# Substitutions in a minibinder against a RelE/ParE family toxin

A phenylalanine on one of the target's helices lay against a cluster of largely nonpolar binder side chains. The target was a type II toxin-antitoxin system RelE/ParE family toxin from Gammaproteobacteria, and its partner was a 91-residue minibinder.

Target sequence: MKNVKFYLRGHARTDIAKIRQYTIKEWGHNQWDKYKVALFKKLQSLANNPHMGANIEEVSSNAFRFPINNHVIYYAKREDTIVFVGV

Starting binder: MTLKEYRKESNKAADNFLKELGTTDEDTIEFVKSIAFLVELFLPASDDDDEVTSSEALNAVDTLESHMKTDDPIFQGAIEALRKAAEKADQ

In silico complex, binder last:
């Protein structure tokens, strides 16, 4: 089964870098090492099954959000690609 | 090399690959930049002053490739460019 292509917009990349810094500061490198794998797997899972998130109808029928821990993943569905716009 | 220096080399490798493609497609450009960012996330280094070895960088590239499991030729080309950058970390 093929994975759906996804990418991170620059703002989402910045958001993840901040989560990395916060996680390391609060819980250390070992916790970040675990979380980065879980986060990546979640991004791919959402790309493969976008309806797992809630549609943000006021933005568009293709905009979604999904809560993970104390953050919300924001993403948009394109034809064959999922675009993560915020985390 | 330091994480800051490695990031510069990694970004340069990604930019050179995009130049080789000759693309102006924003989605493709962001996809390649996203791959470079994801490789950095799998590094043990976290601070700009932390040391990055070629062994660690190559492992990060291999880890991302294993997780993505895609035949996309853009992904494959980007990964190869980033692998070459990873090989330079000890130099």
């Amino acid at each position: 089964m093929k994975n759906v292509k996804f990418y991170l917009r620059g703002h989402a990349r910045t958001d993840i870098a901040k989560i990395r810094q916060y996680t390391i500061k609060e819980w250390g490198h070992n916790q970040w090492d675990k979380y980065k794998v879980a986060l990546f797997k979640k991004l791919q899972s959402l790309a493969n099954n976008p309806h797992m998130g809630a549609n943000i109808e006021e933005v568009s029928s293709n905009a979604f959000r999904f809560p993970i821990n104390n953050h919300v993943i924001y993403y948009a569905k394109r034809e064959d690609t999922i675009v993560f716009v915020g985390v | 090399m330091t994480l800051k220096e490695y990031r510069k080399e990694s970004n340069k490798a990604a930019d050179n690959f995009l130049k080789e493609l000759g693309t102006t497609d924003e989605d493709t450009i962001e996809f390649v930049k996203s791959i470079a960012f994801l490789v950095e996330l799998f590094l043990p280094a976290s601070d700009d002053d932390d040391e990055v070895t070629s062994s660690e960088a190559l492992n990060a590239v291999d880890t991302l490739e294993s997780h993505m499991k895609t035949d996309d030729p853009i992904f494959q080309g980007a990964i190869e460019a980033l692998r070459k950058a990873a090989e330079k970390a000890d130099q």

Every structure and change in binding described here was predicted, not measured. Each trial made one substitution in the running best, initially the starting binder.

## Trial 1: F37D

Here F37D sharply lowered predicted binding. On binder helix 2, Phe37 had rested against the target's Leu8, Arg13 and Ile16. Aspartate formed a salt bridge with Arg13 but lost both aliphatic partners, suggesting that a charge pair could not replace nonpolar packing.

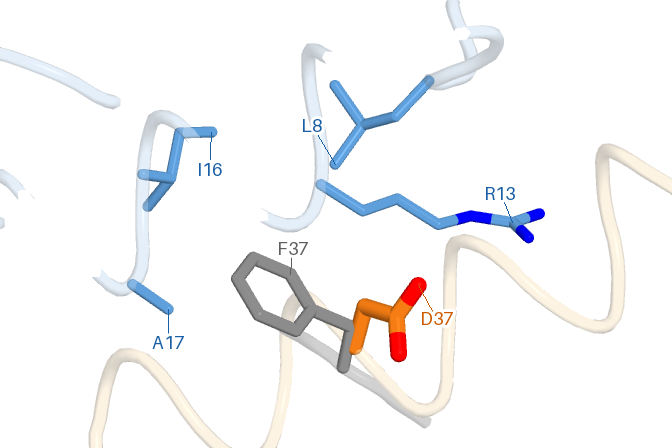
F37D, with the old side chain gray, the new one orange, and target Leu8, Arg13, Ile16 and Ala17 blue. Throughout, dashed lines are the polar contacts of just the one model drawn; a bond that most other predictions lack is treated as absent in the text.

## Trial 2: F37Y

F37Y was a large loss for modelled binding. Tyrosine retained target Leu8 and Arg13 and hydrogen-bonded to the Arg13 backbone, but lost Ile16. Accommodating the hydroxyl may have displaced the ring.

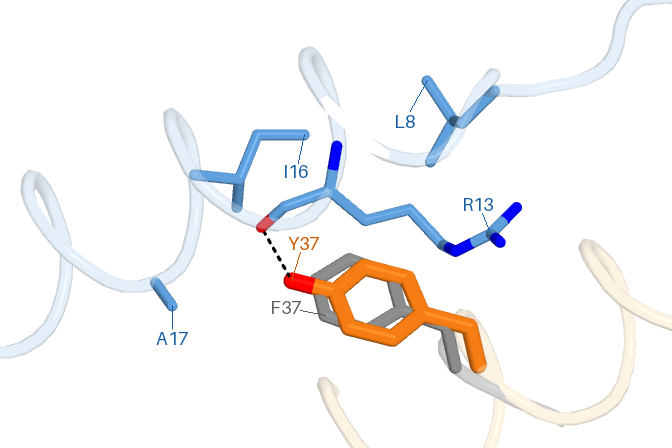
F37Y beside target Leu8, Arg13, Ile16 and Ala17.

## Trial 3: F31A

With F31A built in, the binder was predicted to be an essentially unchanged partner. Phe31, on helix 2, had touched target Lys5 and Tyr7, whereas alanine reached only Tyr7. The ring seemed dispensable, though the running best retained it.

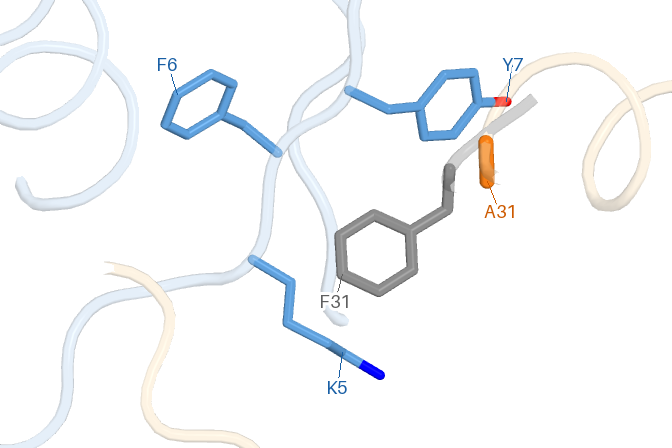
F31A beside target Lys5, Phe6 and Tyr7.

## Trial 4: S46V

Under S46V, computed affinity hardly moved. Ser46, on binder helix 3, had only grazed target Arg20, Ile24 and His29. Valine settled against the latter two, but binder Arg7 came near the like-charged Arg20, perhaps offsetting any benefit.

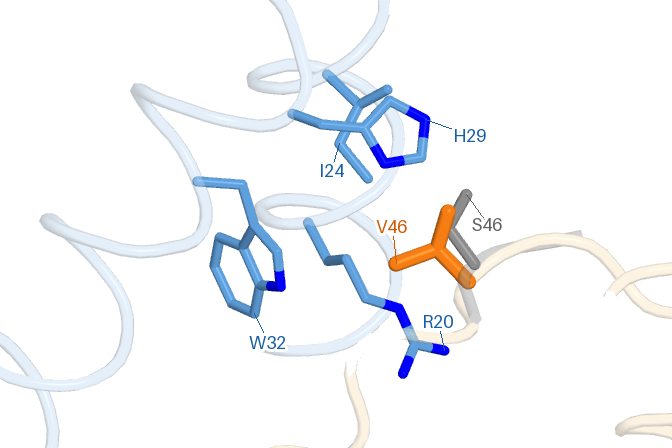
S46V beside target Arg20, Ile24, His29 and Trp32.

## Trial 5: L38M

The L38M variant showed about the same predicted binding. On helix 2, methionine preserved leucine's contacts with target Leu8 and Phe40 and added Phe6. The cost of ordering a flexible chain may have cancelled that addition.

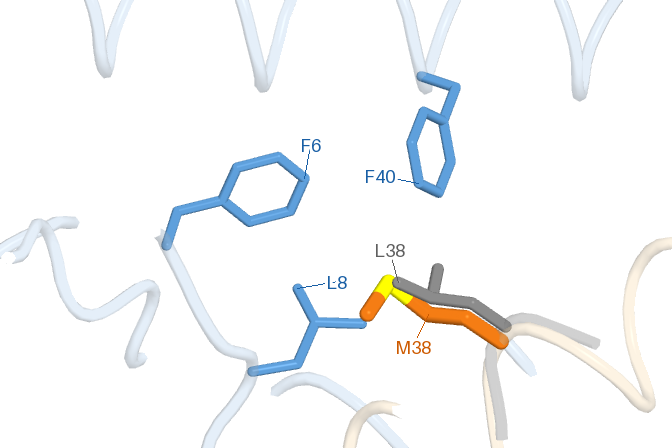
L38M beside target Phe6, Leu8 and Phe40.

## Trial 6: F37V

Here F37V lowered modelled binding. Valine kept only target Arg13, and binder Leu41 lost its contact with target Ile16 and its hydrogen bond to Lys36, although it gained Phe40. Hydrophobicity without phenylalanine's reach appeared insufficient.

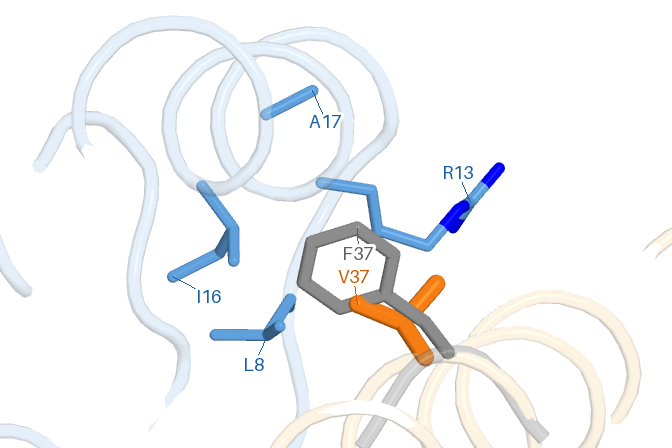
F37V beside target Leu8, Arg13, Ile16 and Ala17.

## Trial 7: S46D

S46D was binding-neutral in the prediction. Unlike serine, aspartate lay firmly against target Ile24 and His29 and hydrogen-bonded to the histidine, while binder Arg7 again approached target Arg20. Neither a nonpolar nor an acidic replacement had helped at this position.

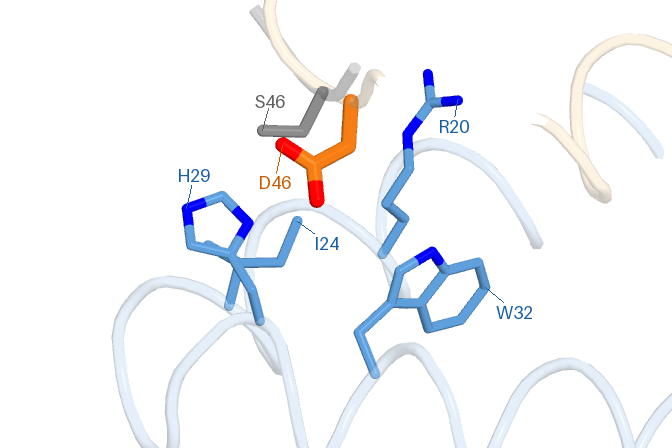
S46D beside target Arg20, Ile24, His29 and Trp32.

## Trial 8: L43Y

With L43Y introduced, the target was expected to find the binder neither tighter nor looser. Both side chains left this binder loop hydrogen-bonded to target Lys36 through its backbone, which probably explained the tolerance. The starting binder remained the running best.

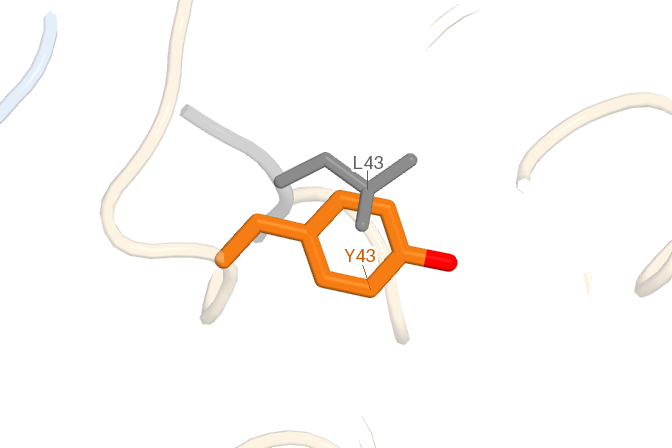
L43Y, with no target residue near enough to draw.

## Trial 9: L38F

Under L38F, predicted affinity moved upward, and the variant became the running best. Where leucine had touched target Leu8 and Phe40, phenylalanine also reached target Phe6 and Leu43. Nearby, binder Glu30 met target Arg9, and binder Ser34 hydrogen-bonded to target Arg13. A broad, rigid ring apparently filled this hydrophobic patch better than leucine or methionine.

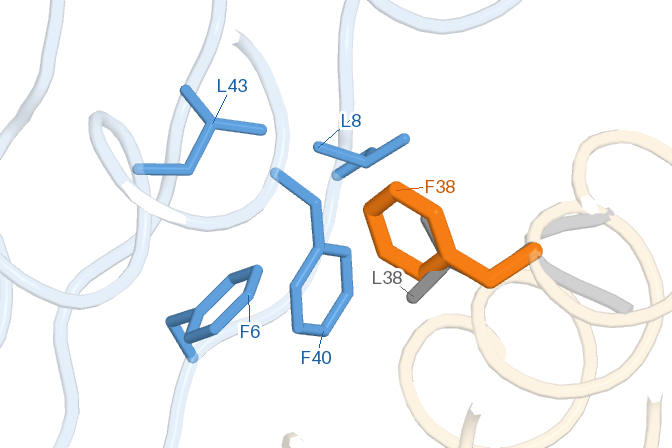
L38F beside target Phe6, Leu8, Phe40 and Leu43.

## Trial 10: L64E

The L64E variant showed reduced binding in the model. On binder helix 4, glutamate still lay against target Phe40, as leucine had. A carboxylate is costly to remove from water, and a nonpolar ring probably offered little in return. Binder Glu40 also lost a salt bridge with target Arg20.

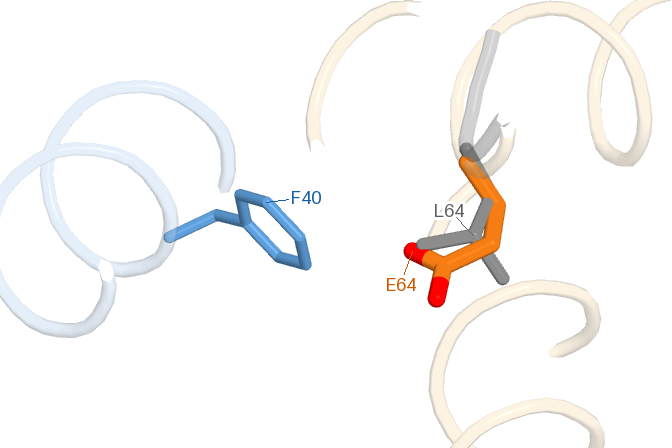
L64E beside target Phe40.

## Trial 11: T70L

Here T70L raised predicted binding and joined L38F in the running best. Threonine in this binder loop had made no lasting target contact, whereas leucine reached target Asn3 and Lys5. Such polar residues also have methylene groups, which the longer nonpolar side chain may have covered.

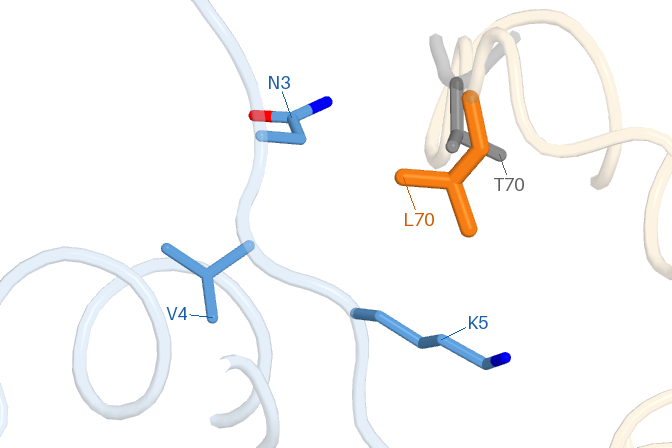
T70L beside target Asn3, Val4 and Lys5.

## Trial 12: Q76K

Q76K was neutral for computed binding and was not kept. Neither glutamine nor lysine at this helix 5 position engaged the target consistently, so the added charge presumably had little to act on.

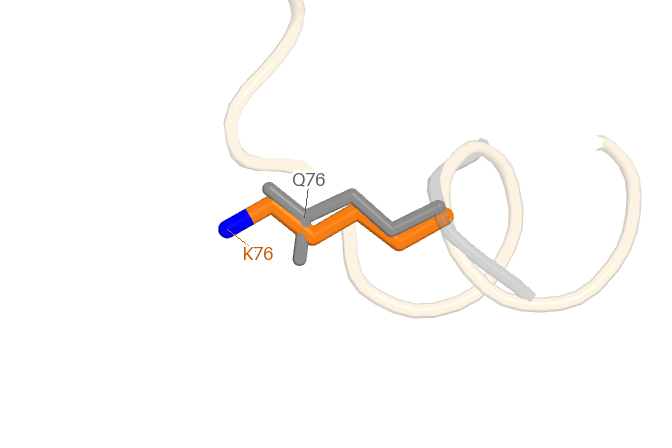
Q76K, with no target residue near enough to draw.

## Trial 13: F31W

With F31W built in, the binder was predicted to be a looser partner. Tryptophan touched target Lys5 and Tyr7 just as phenylalanine had, but binder Asp72 lost its salt bridge to that lysine. Since alanine had been tolerated, excess bulk disturbing the neighbouring charge pair was a plausible cause.

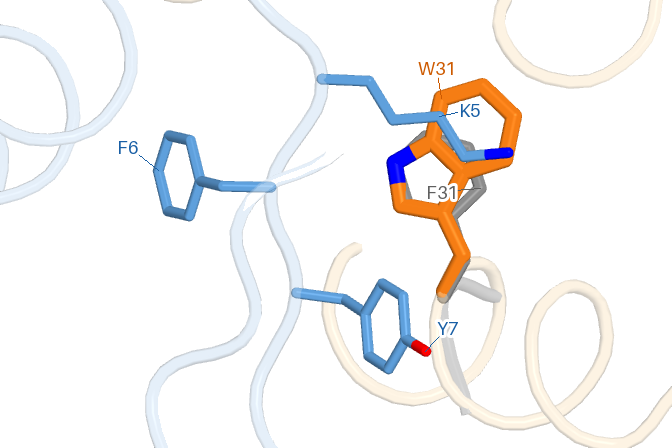
F31W beside target Lys5, Phe6 and Tyr7.

## Trial 14: D47I

Under D47I, modelled affinity moved upward, and the substitution was carried forward. Asp47, on binder helix 3, had lacked a stable target contact, and isoleucine merely brushed target Arg20, so direct contacts did not explain the gain. However, binder Ala45 now nestled against target Ile24 and His29 and made a backbone hydrogen bond to Asp33, while binder Glu40 lost its bridge to Arg20. The benefit may have come from reseating helix 3.

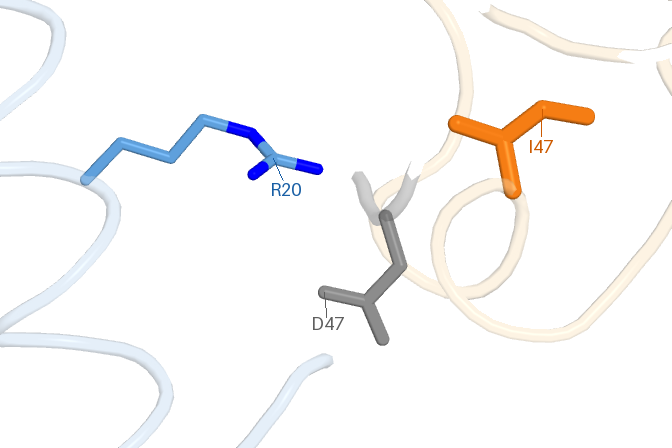
D47I beside target Arg20, with the old binder laid onto the new pose.

## Trial 15: M68Y

The M68Y variant showed greatly reduced predicted binding. On helix 4, tyrosine preserved methionine's contacts with target Asn3, Phe6 and Phe40, reached Gln44, and hydrogen-bonded to the Phe6 backbone. Yet binder Ala45 lost its newly acquired contacts. The stiffer, bulkier side chain may have shifted the binder, trading overall fit for local additions.

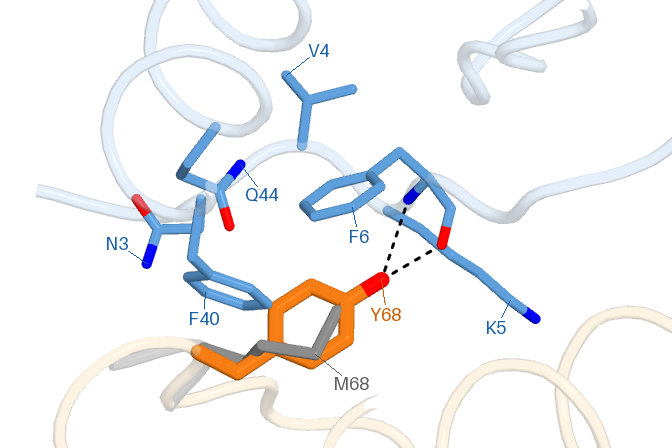
M68Y beside target Asn3, Val4, Lys5, Phe6, Phe40 and Gln44.

## Trial 16: D72A

Here D72A lowered computed binding. Alanine removed this binder loop's salt bridge with target Lys5 and supplied no replacement. Binder Ala45 again lost its contacts, so the bridge's contribution was not isolated, although F31W had pointed the same way.

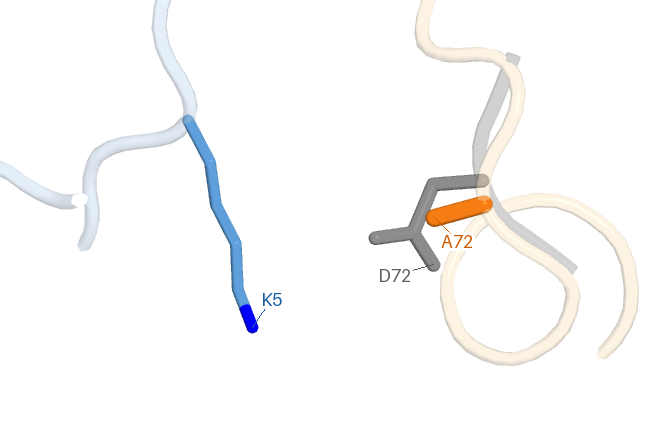
D72A beside target Lys5.

## The final design

The overall best combined L38F, T70L and D47I. It was predicted to bind far better than the starting binder, with a confidently modelled interface.

Final binder: MTLKEYRKESNKAADNFLKELGTTDEDTIEFVKSIAFFVELFLPASIDDDEVTSSEALNAVDTLESHMKLDDPIFQGAIEALRKAAEKADQ

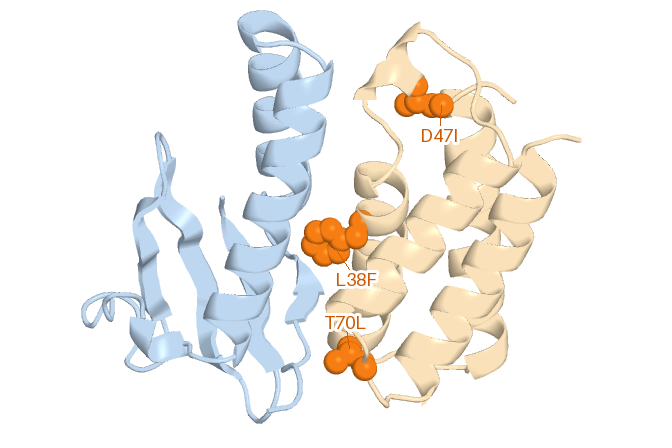
The final complex, with the target pale blue, the binder pale orange, and side chains that differ from the start as orange spheres.

## What this target wanted from a binder

The predictions favored a nonpolar core supplied by binder helices 2 and 4. Position 37 did best with phenylalanine against target Leu8, Arg13 and Ile16, and position 38 with phenylalanine among target Phe6, Leu8, Phe40 and Leu43. Beside target Phe40, leucine was preferred to glutamate at binder position 64, and methionine to tyrosine at 68.

Around that core, the predictions favored binder Leu70 and Asp72, which engaged target Lys5 through packing and charge respectively, and binder Ile47, which probably acted indirectly. Binder positions 43, 46 and 76 tolerated the replacements tried without benefiting.

The changes to avoid were a smaller or more polar side chain at binder position 37, a negative charge at 64, larger aromatic side chains at 31 or 68, and removal of the carboxylate at 72. In these models, a new hydrogen bond or salt bridge did not make up for lost packing in the core.